# Design review: a minibinder for a Bacillaceae DUF3939 protein

A strand tyrosine, lying between a hydrophobic patch and a group of acidic residues, marked the site on this target, a DUF3939 domain-containing protein from Bacillaceae.

Target sequence: MWKRKKRKSNNRDQEPLEIRDLSIHDVRKAIHSYADDKPGEVPLSVLIKKDLTLDYDLLAPYLQAIPKQPFYMSRETYELFEEQDRDLAIEIDLVQHAVDQYMKQTKEPPIIDNDPYKRINYYKLERLHLLQNRPSRDFYLTNEEFMITYKKPE

Starting binder, 93 residues: SEEERREAAKAELDRAQRLLAREDDPARRRELTRQALEALAIIEIPEGTPLESHDELFRSLDEEEQIEAQMDFRPIKAELYYKYGYGGGAAAQ

The two are predicted to dock like this:
Amino acid sequence: MWKRKKRKSNNRDQEPLEIRDLSIHDVRKAIHSYADDKPGEVPLSVLIKKDLTLDYDLLAPYLQAIPKQPFYMSRETYELFEEQDRDLAIEIDLVQHAVDQYMKQTKEPPIIDNDPYKRINYYKLERLHLLQNRPSRDFYLTNEEFMITYKKPE
Amino acid sequence: SEEERREAAKAELDRAQRLLAREDDPARRRELTRQALEALAIIEIPEGTPLESHDELFRSLDEEEQIEAQMDFRPIKAELYYKYGYGGGAAAQ
């Protein structure tokens, strides 16, 4: 009798996490707890999957659930978004990466000349083949380490 | 104690800034930058947010250095925001 059925010998404590209706505030608190507990050399970006959703296995100790709707985090700015803003997170990453590459190549920010809002100039990015398709909205260059934002400055 | 922790952070900030002034290796500069930014967070969170101090440190670099340093400052600031729970930076949405 070399076949045992009935139950596996592994991970009896590994039950699927409950799917719950979690708020962005709940997720933000879990990310805070993870950031507080992780070794300093582990970058926060380990939480961000290729599709920009979060790694709920890493957040499980703090959430103790899986969100009913996915949450998204931009890889370039670490901004947290609800599902309806998924495309915004994708656009932020594409434009921010293009802006960073433009500045590395040219030593100048790719903004519209003399624009008091410092809008990103998509034509400058396209000329260097750093942007394939324009985003659906304007982005602005902030004073925070050349981070872009979708929020129009005052 | 919290006061002892803040005094240790002030010493660490001074040490990191002194070493950064002479450091040329990118990996060592990134780690010293992280140490300086975290020390500032520990010192200033009880009084408010360290955003202005972080921005001041970044602006102390010349413009060409800023283009390279932003690859360190931006992710480190975002991480520290989440870790210490202060406003601004990546969470200012």

All structures and outcomes here were predicted by a model rather than measured, and real binding may differ. Each mutant was compared with its parent, the best design up to that point. Every replacement was in the binder, usually on helix 4, which ran along the site.

## 1. Arg74 and Pro75

The first mutant had glutamine in place of Arg74 and tyrosine in place of Pro75. The arginine had formed salt bridges with target Glu76 and Asp100 and hydrogen bonds to the target backbone, while the proline lay against target Tyr78. Predicted binding was greatly reduced, and the model could not place the binder reliably. Losing a positive charge among acidic residues was a plausible cause, though either replacement could have contributed.

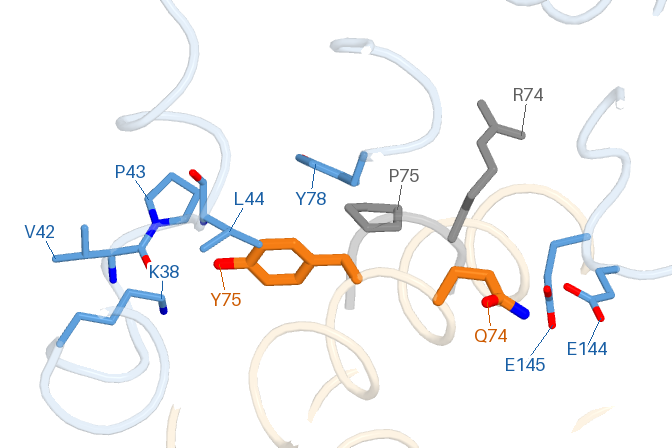
Gln74 and Tyr75 overlaid on the parent's pose near target Tyr78 and Glu145, with old side chains gray, new ones orange and target residues blue. Throughout, dashed lines are the polar contacts of just the one model drawn; the text counts only contacts that most of the models share.

## 2. Arg74 and Glu79

Valine in place of Arg74 came with tyrosine in place of Glu79, which had paired with target Lys38 and touched target Leu44. By the model, this mutant was far less likely to bind. No dependable pose emerged, perhaps because two charged anchors went at once.

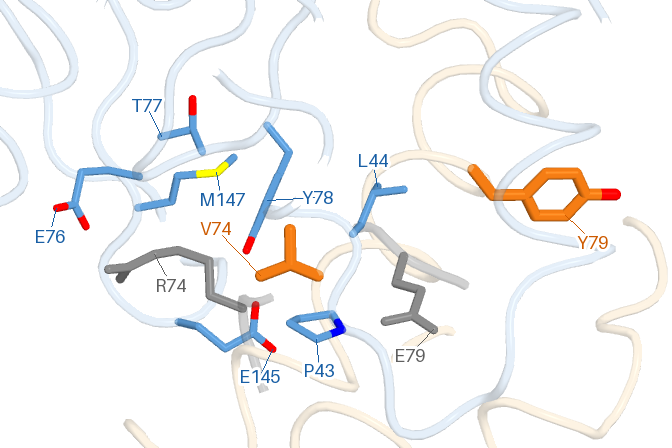
Val74 and Tyr79 overlaid on the parent's pose near target Leu44, Glu76 and Glu145.

## 3. Phe73 and Lys77

Tyrosine went in place of Phe73 and isoleucine in place of Lys77. Both old residues had contacted target Glu145, the lysine through a salt bridge. The predicted effect was strongly negative, leaving the binder's position uncertain. Isoleucine's inability to pair with the glutamate may have been responsible.

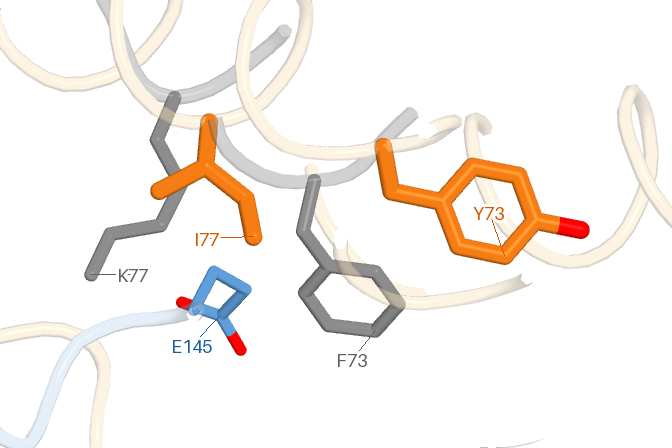
Tyr73 and Ile77 beside target Glu145.

## 4. Phe73 and Pro75

This mutant carried isoleucine in place of Phe73, a neighbor of target Glu145, and leucine in place of Pro75, a neighbor of target Tyr78. Predicted binding improved, and it became the parent. Ile73 kept the glutamate contact, while Leu75 covered target Thr77 as well as Tyr78. Elsewhere, binder Glu68 gained a salt bridge with target Lys104. Leucine probably offered more packing surface and a more regular helix than proline.

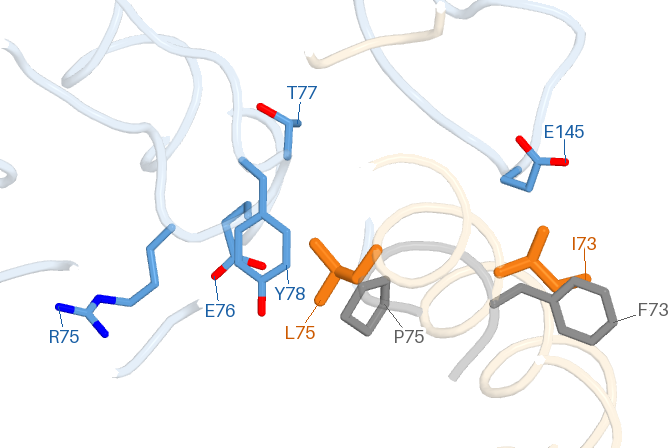
Ile73 and Leu75 with target Thr77, Tyr78 and Glu145.

## 5. Arg34 and Ile73

Tyrosine stood in place of Arg34, a helix 2 residue without lasting target contact, and leucine in place of Ile73, which touched target Glu145. Predicted binding was essentially unchanged, and the parent stayed. Tyr34 found no partner and Leu73 met the same glutamate, suggesting tolerance at both positions.

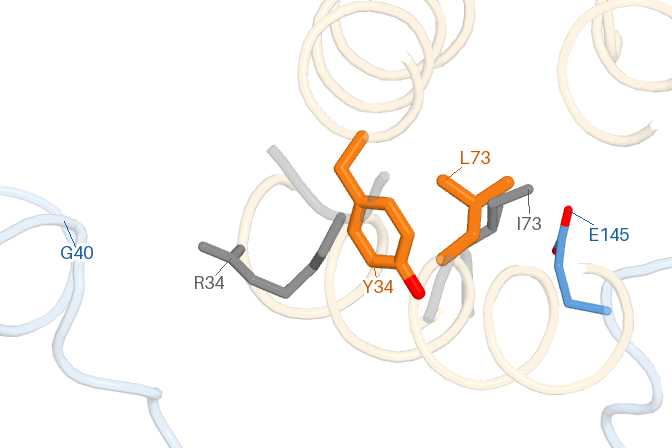
Tyr34 and Leu73 with target Gly40 and Glu145.

## 6. Leu75 and Tyr82

Glutamate in place of Leu75 accompanied phenylalanine in place of Tyr82. The leucine had covered target Thr77 and Tyr78; the tyrosine had nestled among target Arg28, Ile31, Leu44 and Met73, hydrogen-bonding to the target's Tyr78 backbone. The mutant was predicted to bind much worse. Phe82 kept the packing but, lacking a hydroxyl, lost that bond, and Glu75 no longer reached Thr77. Either loss could have mattered, as could adding negative charge near an acidic loop.

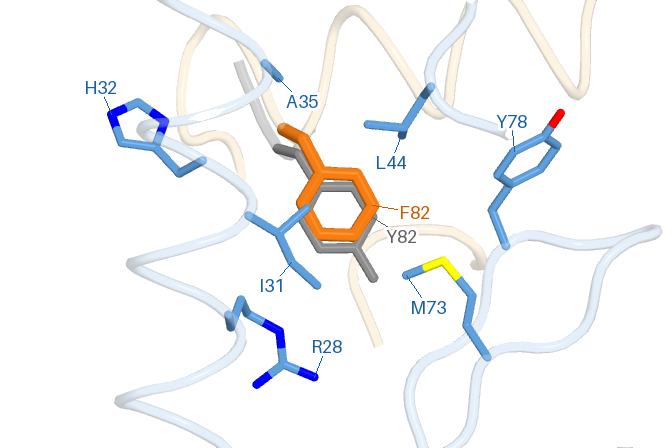
Phenylalanine in place of Tyr82 among target Ile31, Leu44, Met73 and Tyr78.

## 7. Tyr81 and Ala91

Next came phenylalanine in place of Tyr81 and, in the binder's tail, isoleucine in place of Ala91. Each old residue had only grazed target Arg28. Predicted binding fell sharply. Phe81 held no lasting contact, and Ile91 brushed target Thr77, Tyr78 and Glu79. These small shifts did not explain the result.

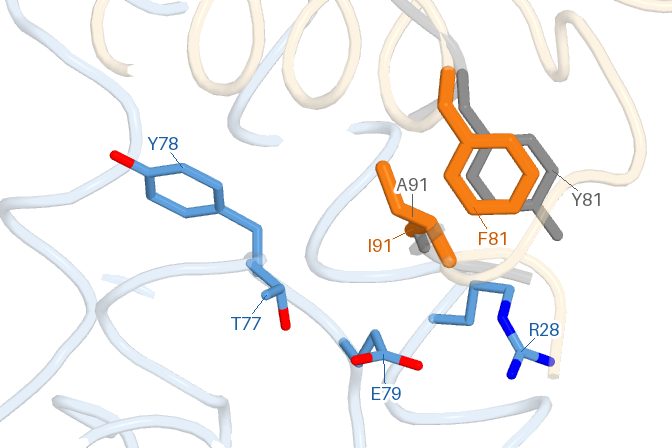
Phe81 and Ile91 with target Arg28, Thr77, Tyr78 and Glu79.

## 8. Ile73 and Leu75

Phenylalanine returned in place of Ile73, beside target Glu145, with alanine in place of Leu75, beside target Thr77 and Tyr78. The predicted effect was negative. Phe73 only skimmed the glutamate, and Ala75 reached Tyr78 alone. As with proline, a compact residue at 75 seemed to cover too little surface.

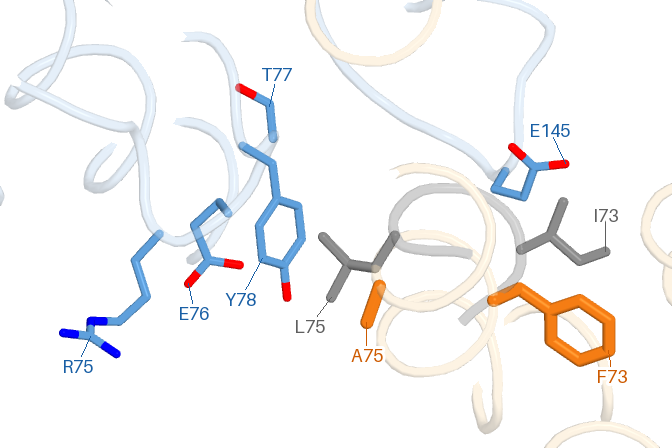
Phe73 and Ala75 with target Thr77, Tyr78 and Glu145.

## 9. Asp55 and Met71

Proline went in place of Asp55, on helix 3 and without a regular target partner, and glutamate in place of Met71, which rested on target Asp100 and Lys104. The model rated this mutant less likely to bind. Glu71 paired with Lys104 but also approached Asp100, where repulsion may have outweighed the gain. Proline might also have disturbed its helix.

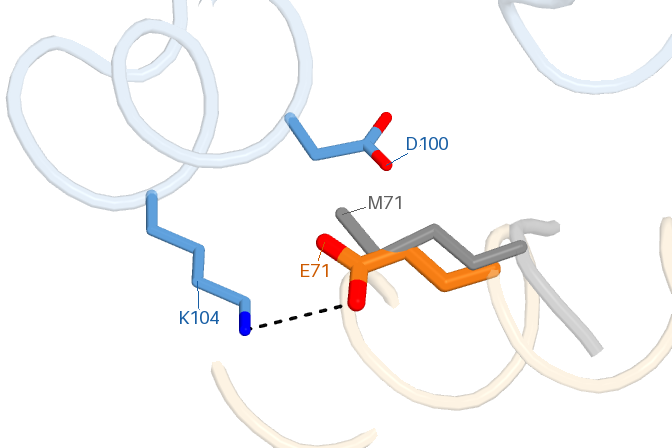
Glutamate in place of Met71 beside target Asp100 and Lys104.

## 10. Glu64 and Tyr82

The replacements were tryptophan in place of Glu64, which had no stable contact in this parent, and threonine in place of Tyr82, which filled the hydrophobic patch. Predicted binding was much reduced. Trp64 only brushed target Lys107, while Thr82 retained target Leu44 alone and lost the hydrogen bonds. Threonine was probably too short for the patch.

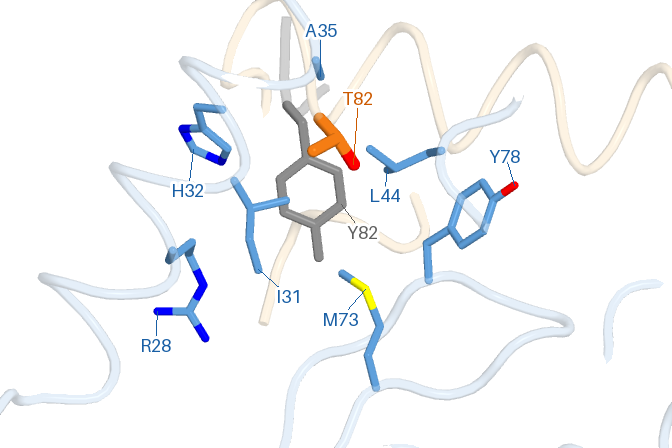
Threonine in place of Tyr82 with target Ile31, Leu44, Met73 and Tyr78.

## 11. Glu64 and Met71

Aspartate in place of the unpartnered Glu64 joined isoleucine in place of Met71, which lay on target Asp100 and Lys104. This mutant was predicted to bind better and became the parent. Asp64 formed a salt bridge with target Lys107, Ile71 kept both of methionine's contacts, and binder Ile67 gained target Phe146. The charge pair, the less flexible side chain at 71, or both may have helped.

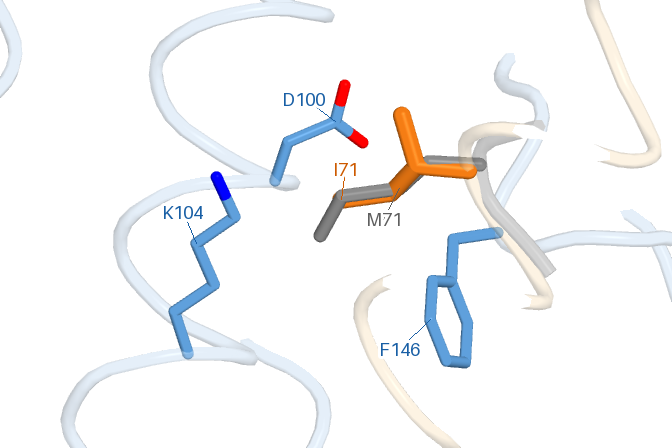
Isoleucine in place of Met71 with target Asp100, Lys104 and Phe146.

## 12. Ile73 and Ala90

Phenylalanine was put in place of Ile73, against target Glu145, and proline in place of Ala90, against target Met147. The predicted effect was about neutral, and neither was kept. Phe73 held the same contact, whereas Pro90 left the methionine to graze target Thr77 and Glu79. That tail contact appeared dispensable.

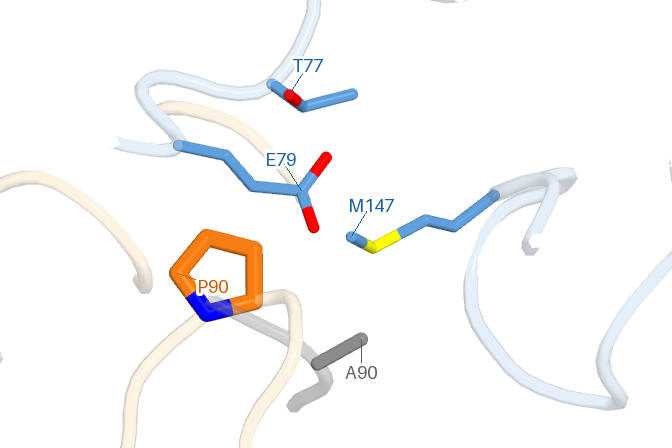
Proline in place of Ala90 with target Thr77, Glu79 and Met147.

## 13. Leu75 and Lys83

This mutant had glutamine in place of Leu75, now spanning target Glu76 to Tyr78, and glutamate in place of Lys83, which leaned on target Ala35 and Asp36. It was predicted to bind worse. Gln75 made only glancing contacts, and Glu83 brought its charge close to Asp36. Looser packing and repulsion were both plausible causes.

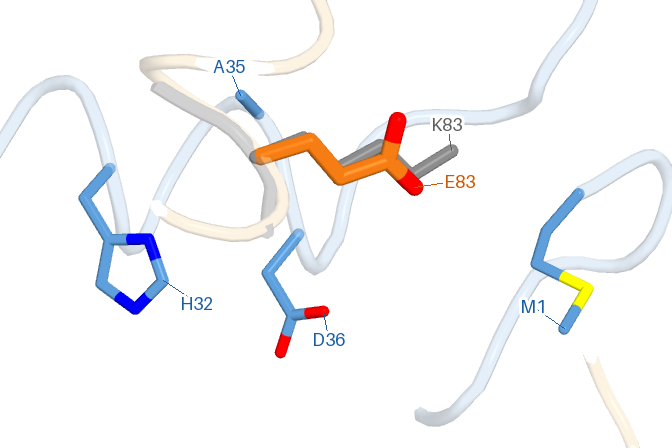
Glutamate in place of Lys83 near target His32, Ala35 and Asp36.

## 14. Ile73 and Ala91

Phenylalanine in place of Ile73, at target Glu145, was paired with leucine in place of Ala91, which scarcely reached target Thr77. Predicted binding stayed about level, so the parent remained. Phe73 kept the glutamate contact and Leu91 settled on target Met147, apparently adding little.

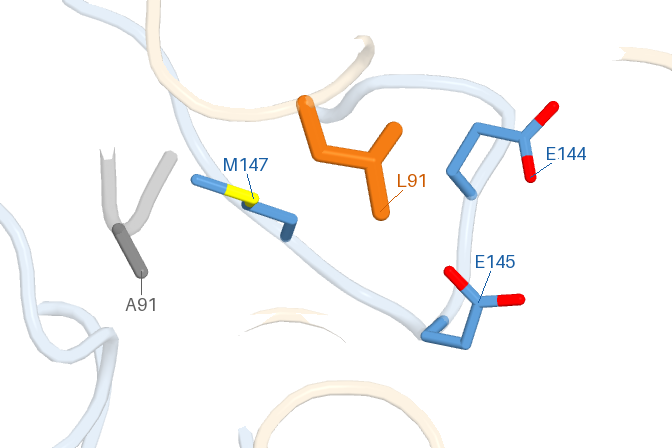
Leucine in place of Ala91 near target Glu144, Glu145 and Met147, with the parent overlaid on the mutant's pose.

## 15. Asp64 and Arg74

Glutamate went in place of Asp64, the partner of target Lys107, and serine in place of Arg74, which held target Asp100 and the backbones of target Glu76 and Glu145. Binding became far less likely, by the model, which found no trustworthy pose. Because earlier parents had docked with Glu64, losing the arginine was the likelier cause.

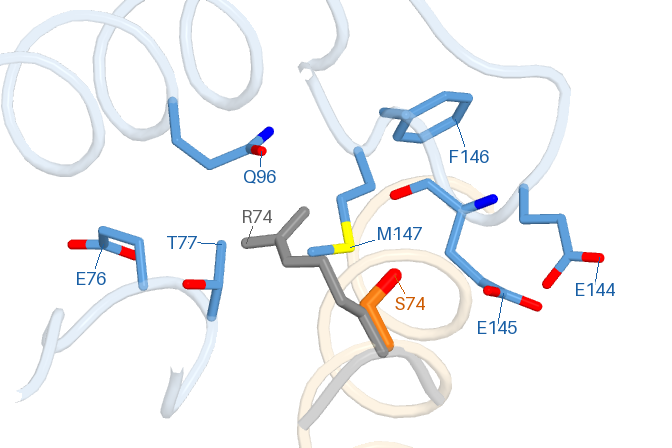
Serine in place of Arg74, overlaid on the parent's pose near target Glu76, Gln96, Glu145 and Met147.

## 16. Glu68 and Ala78

Aspartate stood in place of Glu68, by now only brushing target Lys104, and leucine in place of Ala78, which sat against target Tyr78. Predicted binding was reduced. Asp68 paired with the lysine and Leu78 added target Thr77, but binder Leu75 lost that threonine and binder Tyr82 lost target Arg28. The extra bulk may have displaced its neighbors.

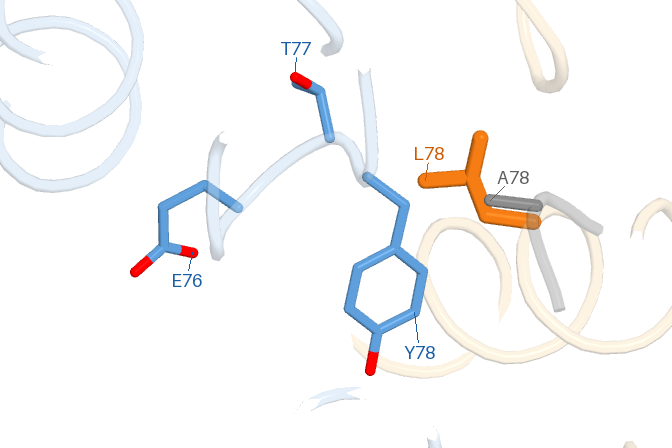
Leucine in place of Ala78 with target Glu76, Thr77 and Tyr78.

## 17. Ile71 and Glu79

Alanine in place of Ile71, which covered target Asp100 and Lys104, came with glutamine in place of Glu79, which engaged target Lys38 and Leu44. The predicted effect was large and negative. Ala71 hardly reached Asp100, and Gln79 kept its hydrogen bond to the Leu44 backbone but lost the Lys38 salt bridge. Lost packing and lost charge may both have counted.

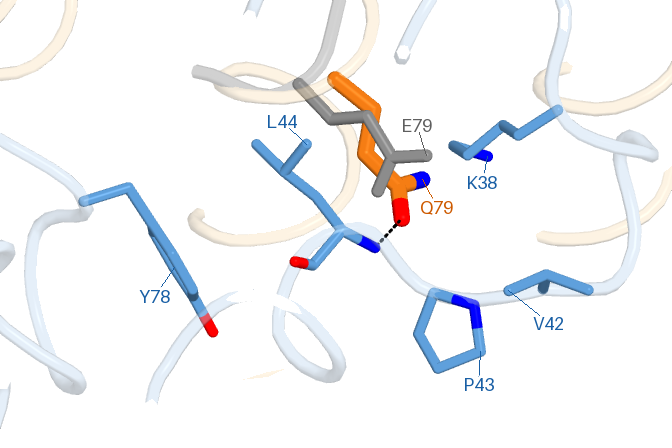
Glutamine in place of Glu79 near target Lys38 and Leu44.

## What the target wanted

The best design was mutant 11, which carried Asp64, Ile71, Ile73 and Leu75. It was predicted to bind far better than the start, with a confidently modelled interface.

Final binder: SEEERREAAKAELDRAQRLLAREDDPARRRELTRQALEALAIIEIPEGTPLESHDELFRSLDEDEQIEAQIDIRLIKAELYYKYGYGGGAAAQ

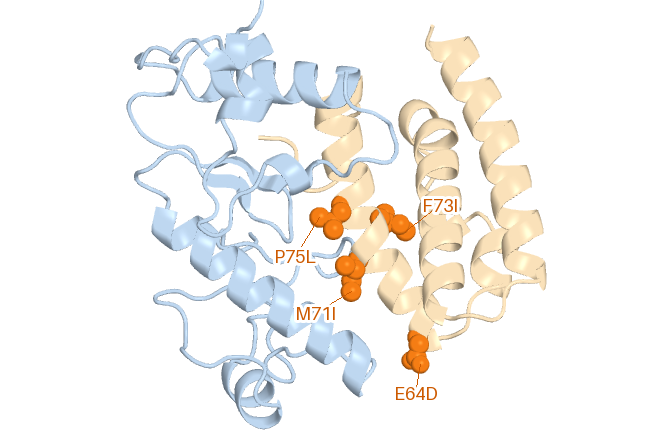
The final complex, with the target pale blue, the binder pale orange and side chains changed from the start as orange spheres.

The predictions favored a helix anchored by Arg74 among the target's acidic residues and by Tyr82, with its ring on the hydrophobic patch and its hydroxyl at the target backbone. They favored complementary charges around these, with binder Asp64, Lys77 and Glu79 facing target Lys107, Glu145 and Lys38 respectively. Packing was best with isoleucine at binder position 71, leucine at 75 and a small residue at 78, while 73 accepted isoleucine, leucine or phenylalanine.

The model disfavored mutants that removed either anchor, neutralized binder Lys77 or Glu79, or made position 75 small or polar. The same held for glutamate at 71 or 83, next to target Asp100 or Asp36, and, without clear cause, for Phe81 combined with Ile91. Because replacements always came in pairs, each single-position preference remained an inference.